The target is a plasmid stabilization system protein from Yersiniaceae.

Target sequence: MSRYKIAREAQDDLFDIQRYSQAHWGKAQSDKYLSELSDLFSLLATHPDMGRPVSFHKDLFRFPHQHHVAYFLTTPAGLIFIAIMHKSRSPADTLSMRLHEPEASYQVMLQD

Starting minibinder: NNLDSEADKKYVKRLRRSLDRIIESKSLRDLRLFAKRVKYAASPELYDQFKDEFEDIFKEAKKVLKELEKQ

The predicted pose of the binder on its target:
């Protein structure tokens, strides 16, 4: 049973985090950090009330983990993680771009 | 201006409700994960403003975790 999905752009964020962390911390620490993020995603999917609201979208929430902040949407079908961004970055432009897709077709953002 | 403070009060209450649900679920795994992360959920300003509430949430999570780990 999948309790959450990771949007393509957030999957790209995770790949970037993996490559950066492996290059700078080594494989063991990189694997541990990604495992901790995966644990966080599972926890949030079960307990979405832990997420802090993000004001410019009613279903958008965030939760930090060490150097990053995970951003997710709540939907009737579960959580969708749309970004995992370094905590030093201003999120507004990135989130606006990733939420720009028409609301009626966000499920169809996937390649046809 | 207390508009951010109202939203922050609501968030701290959401964290309390999350703890209550985790305790009711009796999931040792989720309780461990929650306890590790709850004190980092806040900005320094939010933590300072709601320090007693955050400390209560954290202490309760740790207390229940300790009790469950004895079993």

All structures and binding changes here come from a computational model assessing predicted interfaces, and none has been measured.

## Design 1: A41G

The binder's second helix takes the change A41G, and the modelled interface holds steady. A41 rests against target F63, whereas glycine only grazes F63 and P64, so the methyl group seems to contribute little. The starting binder remains the reference, the best design so far and the basis for the next change.

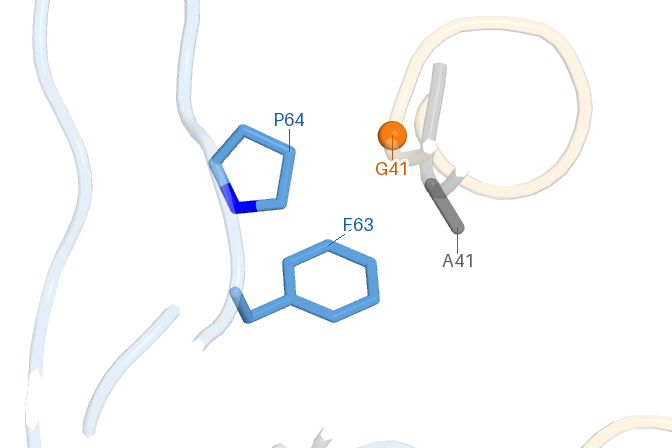
A41G beside target F63 and P64, with the old side chain in gray, the new in orange and target residues in blue. Dashes in these pictures mark polar contacts in a single prediction; the text goes by what most predictions agree on, which may be fewer bonds.

## Design 2: D8Y and R29E

Together, D8Y and R29E are expected to hurt badly. Each removes a salt bridge, an attraction between oppositely charged side chains. Binder D8, in the first helix, pairs with target R52, which tyrosine merely brushes. Binder R29, in the second, pairs with target D39, while glutamate finds no lasting partner. This design alone cannot divide the blame.

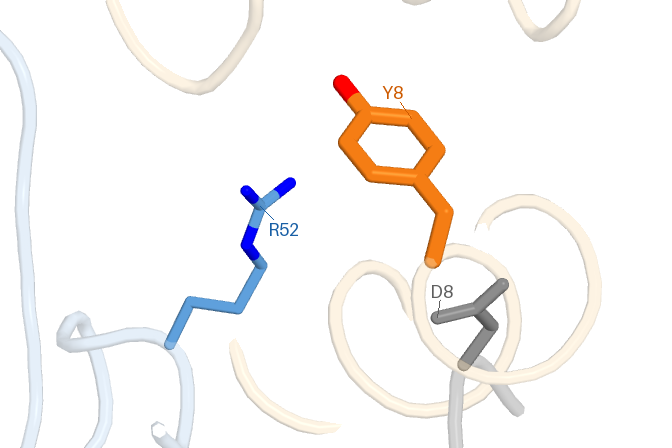
D8Y next to target R52.

## Design 3: R29E

With R29E alone, the modelled interface deteriorates. The bridge to target D39 disappears, and new contacts from binder Y40 to target P64, H65 and Q66 evidently fail to compensate. The setback is smaller than in design 2, suggesting that D8Y adds damage there.

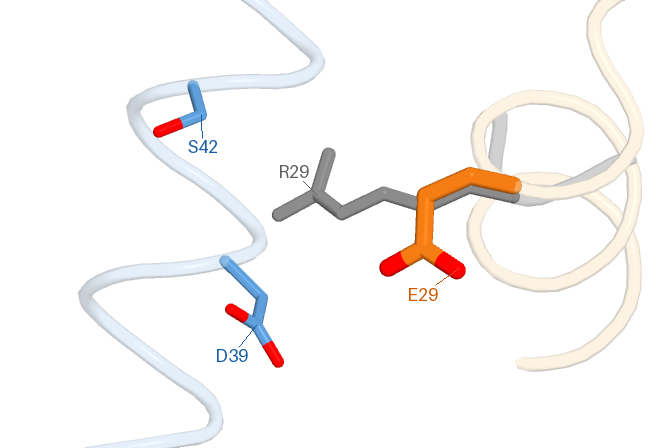
R29E with target D39 and S42.

## Design 4: I22F

I22F, in the first helix, is expected to hurt severely. Binder I22 sits against target H47, and with phenylalanine the binder cannot be placed reliably on the target. The ring may be too bulky for this spot, though there are no trustworthy new contacts to confirm that.

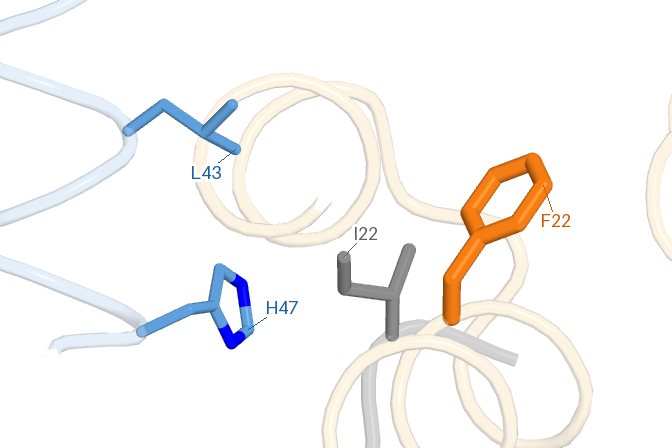
I22F near target L43 and H47, with the variant overlaid on the earlier design's pose.

## Design 5: R29H

The modelled interface deteriorates with R29H. Histidine is shorter than arginine and mostly neutral, and it loses the bridge to target D39, although binder R17 picks up one with target D49. Since histidine and glutamate both fall short, the missing positive partner is a likelier explanation than repulsion alone.

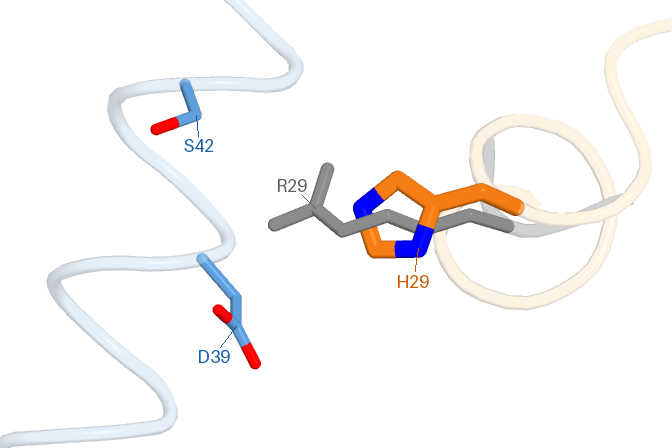
R29H alongside target D39 and S42.

## Design 6: L46Q

In the third helix, L46Q is expected to hurt. Binder L46 only skims target R52, and glutamine makes no persistent target contact, while the first helix actually gains contacts with target D49 and P53. These contacts do not explain the result. Perhaps a polar side chain here disturbs the binder's own packing.

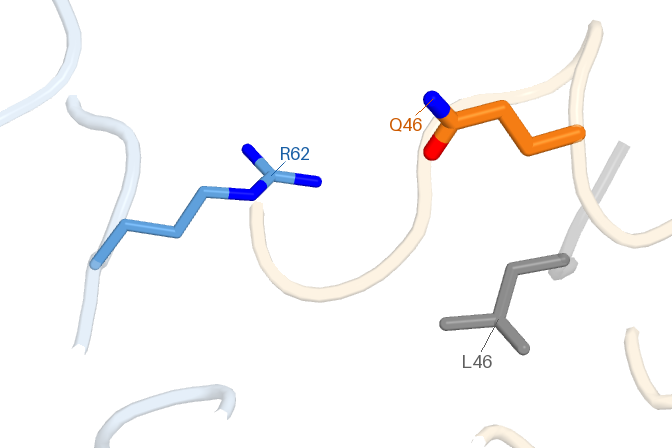
L46Q and target R62, with the old binder overlaid on the new pose.

## Design 7: A7S and R14K

Pairing A7S with R14K leaves the modelled interface about the same, so neither is kept. Binder position 7 has no stable target contact either way. Binder R14 forms a salt bridge with target D49 and hydrogen bonds to the backbone of D49 and G51. Lysine retains only the packing against D49, hinting that those polar contacts are dispensable.

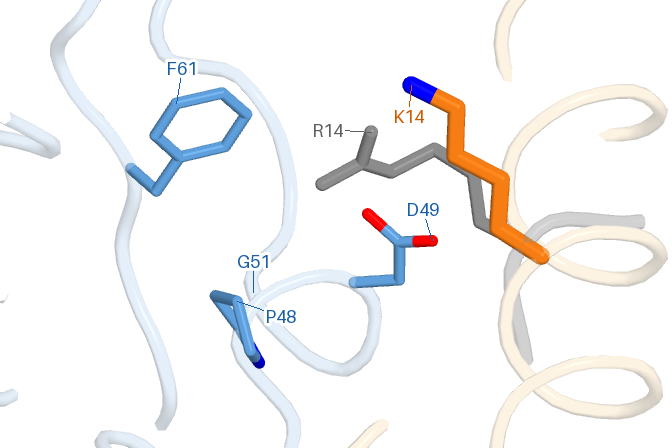
R14K among target P48, D49, G51 and F61.

## Design 8: S18D and L46M

The modelled interface deteriorates sharply with S18D and L46M, and no dependable bound arrangement emerges. Binder S18, in the first helix, normally hydrogen bonds to the backbone of target M50. Aspartate would put a negative charge close to target D49, a plausible source of trouble, but L46M could also contribute.

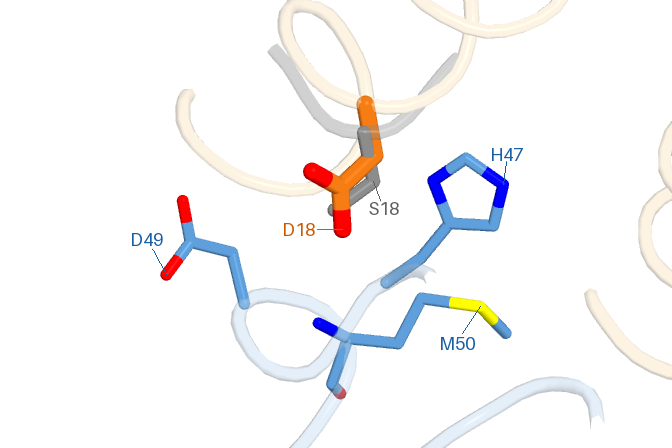
S18D beside target H47, D49 and M50.

## Design 9: Y11R

Y11R is expected to hurt a great deal. Binder Y11, in the first helix, lies against target M50, G51 and R52 and hydrogen bonds to the M50 backbone. With arginine, the binder's placement becomes uncertain. The flat ring probably fits this target loop better than a flexible chain carrying the same charge as R52.

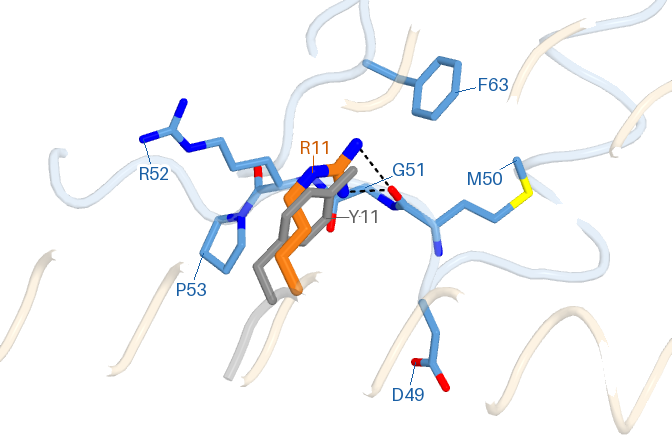
Y11R with target D49 through P53 and F63.

## Design 10: D8E and S43Y

D8E plus S43Y is expected to make little difference, and the reference stays. Glutamate preserves the bridge to target R52, suggesting that charge matters more than length at binder position 8. In a binder loop, Y43 reaches target P64 and K87 where serine only grazes R52, but the added contact brings the pair no net benefit.

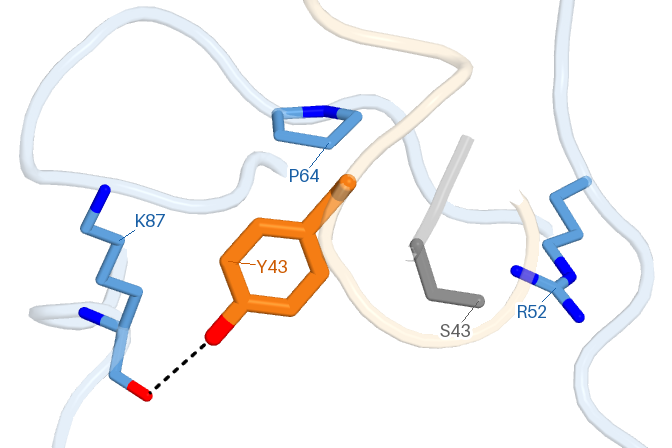
S43Y near target R52, P64 and K87.

## Design 11: S18V and Y40D

With S18V and Y40D, the modelled interface improves, and both changes enter the reference. Binder V18 trades serine's hydrogen bond for packing against target H47, D49 and M50. Nearby, binder R21 gains a hydrogen bond to H47, while binder R14 loses its salt bridge to D49.

Binder position 40 only brushes target P64 before and after. That makes the small hydrophobic valine the likelier source of the gain, although neither change is tested alone.

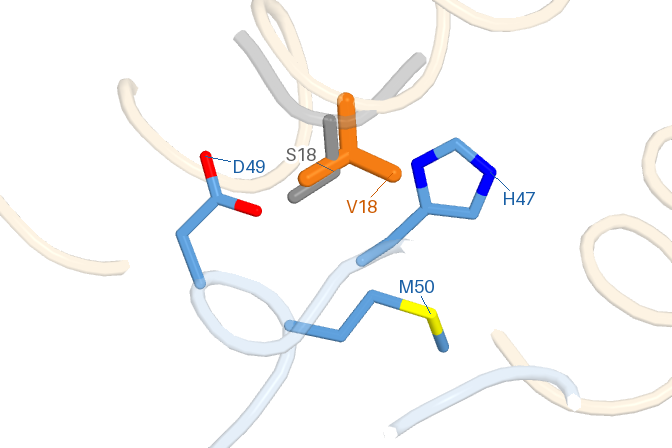
S18V with target H47, D49 and M50.

## Design 12: F34Y and S43T

F34Y and S43T are expected to help, and this design becomes the reference. Either ring at binder position 34 leans on target M50, and threonine at 43 skims target R52 just as serine does. The differences appear elsewhere on the second helix: binder K36 bridges to target E36, and binder R37 gains packing against target L43 and a hydrogen bond to H65. The pair may subtly reseat that helix, but the credit cannot be split.

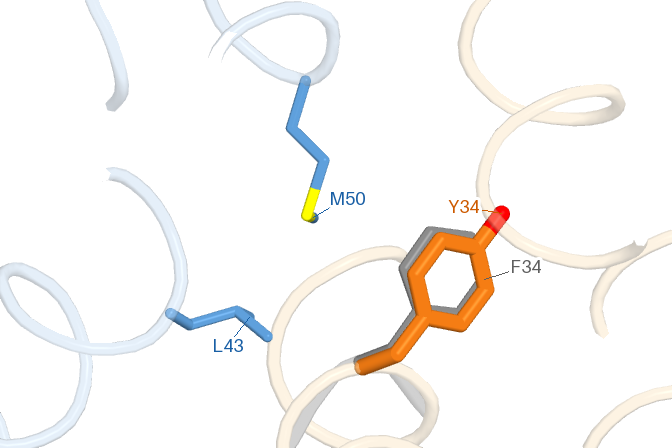
F34Y beside target L43 and M50.

## Design 13: Y11L and A41L

The modelled interface deteriorates greatly under Y11L and A41L. Leucine at binder position 11 cannot make tyrosine's hydrogen bond and scarcely reaches target M50, G51 and R52. Binder L41 keeps contact with target F63 and adds P64. Given design 9, losing Y11 is the leading suspect, though extra bulk at 41 is not cleared.

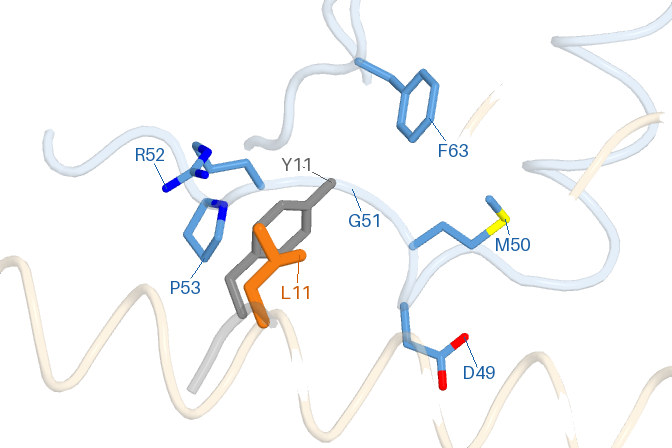
Y11L with target D49 through P53 and F63.

## Design 14: R21N and R37V

Combining R21N and R37V is expected to neither help nor hurt, so the reference stands. Binder N21 loses the bridge to target D49. Binder V37 still touches target L40 and F63 but gives up L43 and H65, and binder K36 lets go of target E36. That so much can go without a net cost suggests that hydrophobic contact is what counts most at position 37.

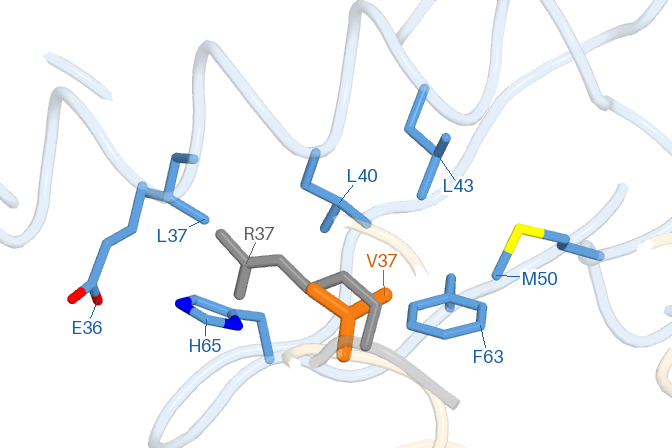
R37V amid target E36, L40, L43, F63 and H65.

## Design 15: R14K

R14K on its own leaves the modelled interface essentially unchanged and is not carried forward. In the current reference, binder R14 rests on target P53, whereas lysine makes only glancing contact with D49. As in design 7, arginine appears to offer no special advantage here.

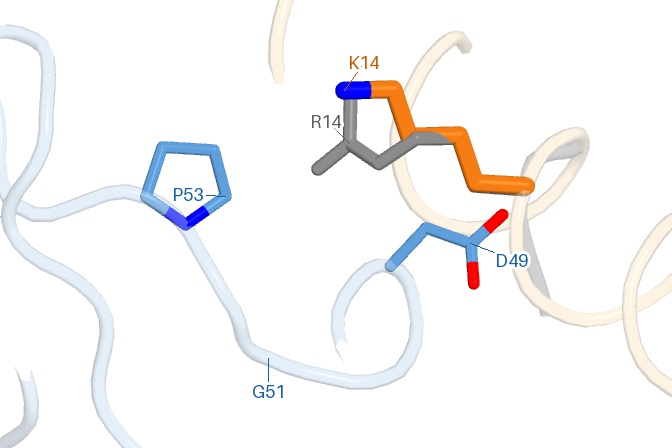
R14K near target D49, G51 and P53.

## Design 16: R37F

The modelled interface improves with R37F, which joins the reference. Phenylalanine keeps arginine's packing against target L40, L43, F63 and H65 and extends it to E36 and D39. Arginine's hydrogen bond to H65 is gone, but binder D40 now supplies one, and binder K36 switches its bridge from target E36 to D39.

This single change earns the credit. A broad nonpolar ring probably fills the largely hydrophobic patch better than charged arginine or small valine.

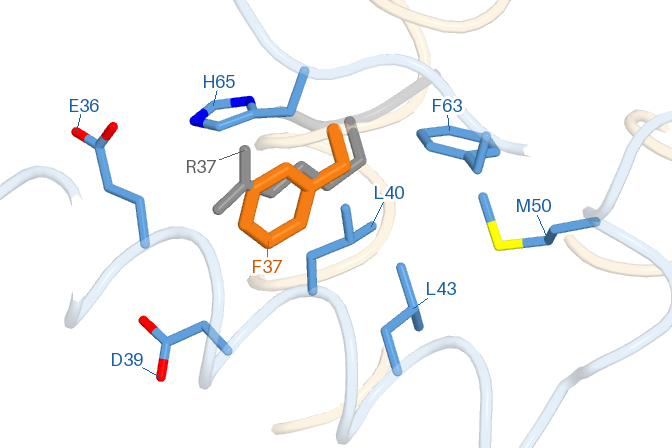
R37F among target E36, D39, L40, L43, F63 and H65.

## Design 17: D8L and F37K

D8L with F37K is expected to hurt, and neither is kept. Binder L8 cannot form the bridge to target R52. Binder K37 still contacts target L40, L43 and F63, and hydrogen bonds to H65 and the E36 backbone, but binder K36 loses its bridge and binder R21 and D40 lose hydrogen bonds. Removing the acid, the ring or both could explain the decline.

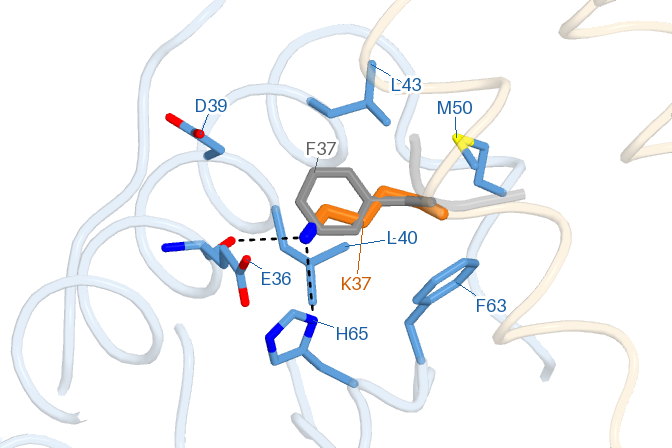
F37K with target E36, D39, L40, L43, F63 and H65.

## What this target wants

Design 16 is the best overall, carrying S18V, F34Y, R37F, Y40D and S43T. Its modelled interface is confidently predicted and greatly improved over the start.

Final sequence: NNLDSEADKKYVKRLRRVLDRIIESKSLRDLRLYAKFVKDAATPELYDQFKDEFEDIFKEAKKVLKELEKQ

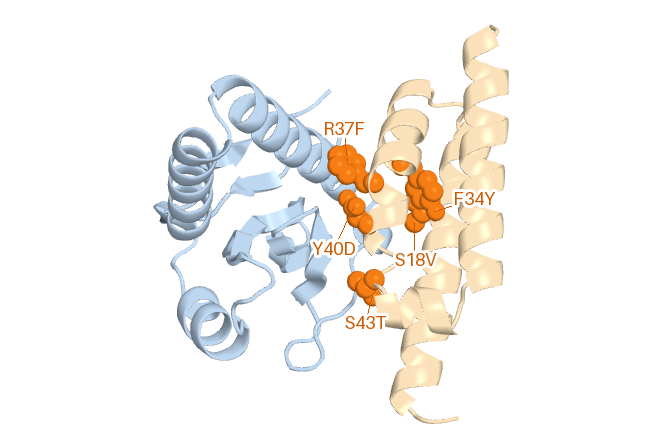
The whole final complex, with the target in pale blue, the binder in pale orange and side chains that differ from the start as orange spheres.

The predictions favor two binder helices covering the target's hydrophobic side chains. On the first, tyrosine at 11 lies along the target loop from M50 to R52, and compact nonpolar residues at 18 and 22 meet target H47. On the second, phenylalanine at 37 covers target L40, L43 and F63, while tyrosine at 34 rests on M50. The evidence for binder V18 and Y34 comes only from paired changes.

Around that core, the predictions favor complementary charges: an acid at binder position 8 for target R52, and a positive side chain for target D39. Binder R29 fills that second role at the start, and K36 does so in the final model. Binder position 14 accepts arginine or lysine.

The changes to avoid, by these predictions, are replacing binder Y11, putting a bulky ring at 22, removing the partners of target R52 or D39, and placing glutamine at binder position 46. An acid at binder position 18, next to target D49, is also suspect.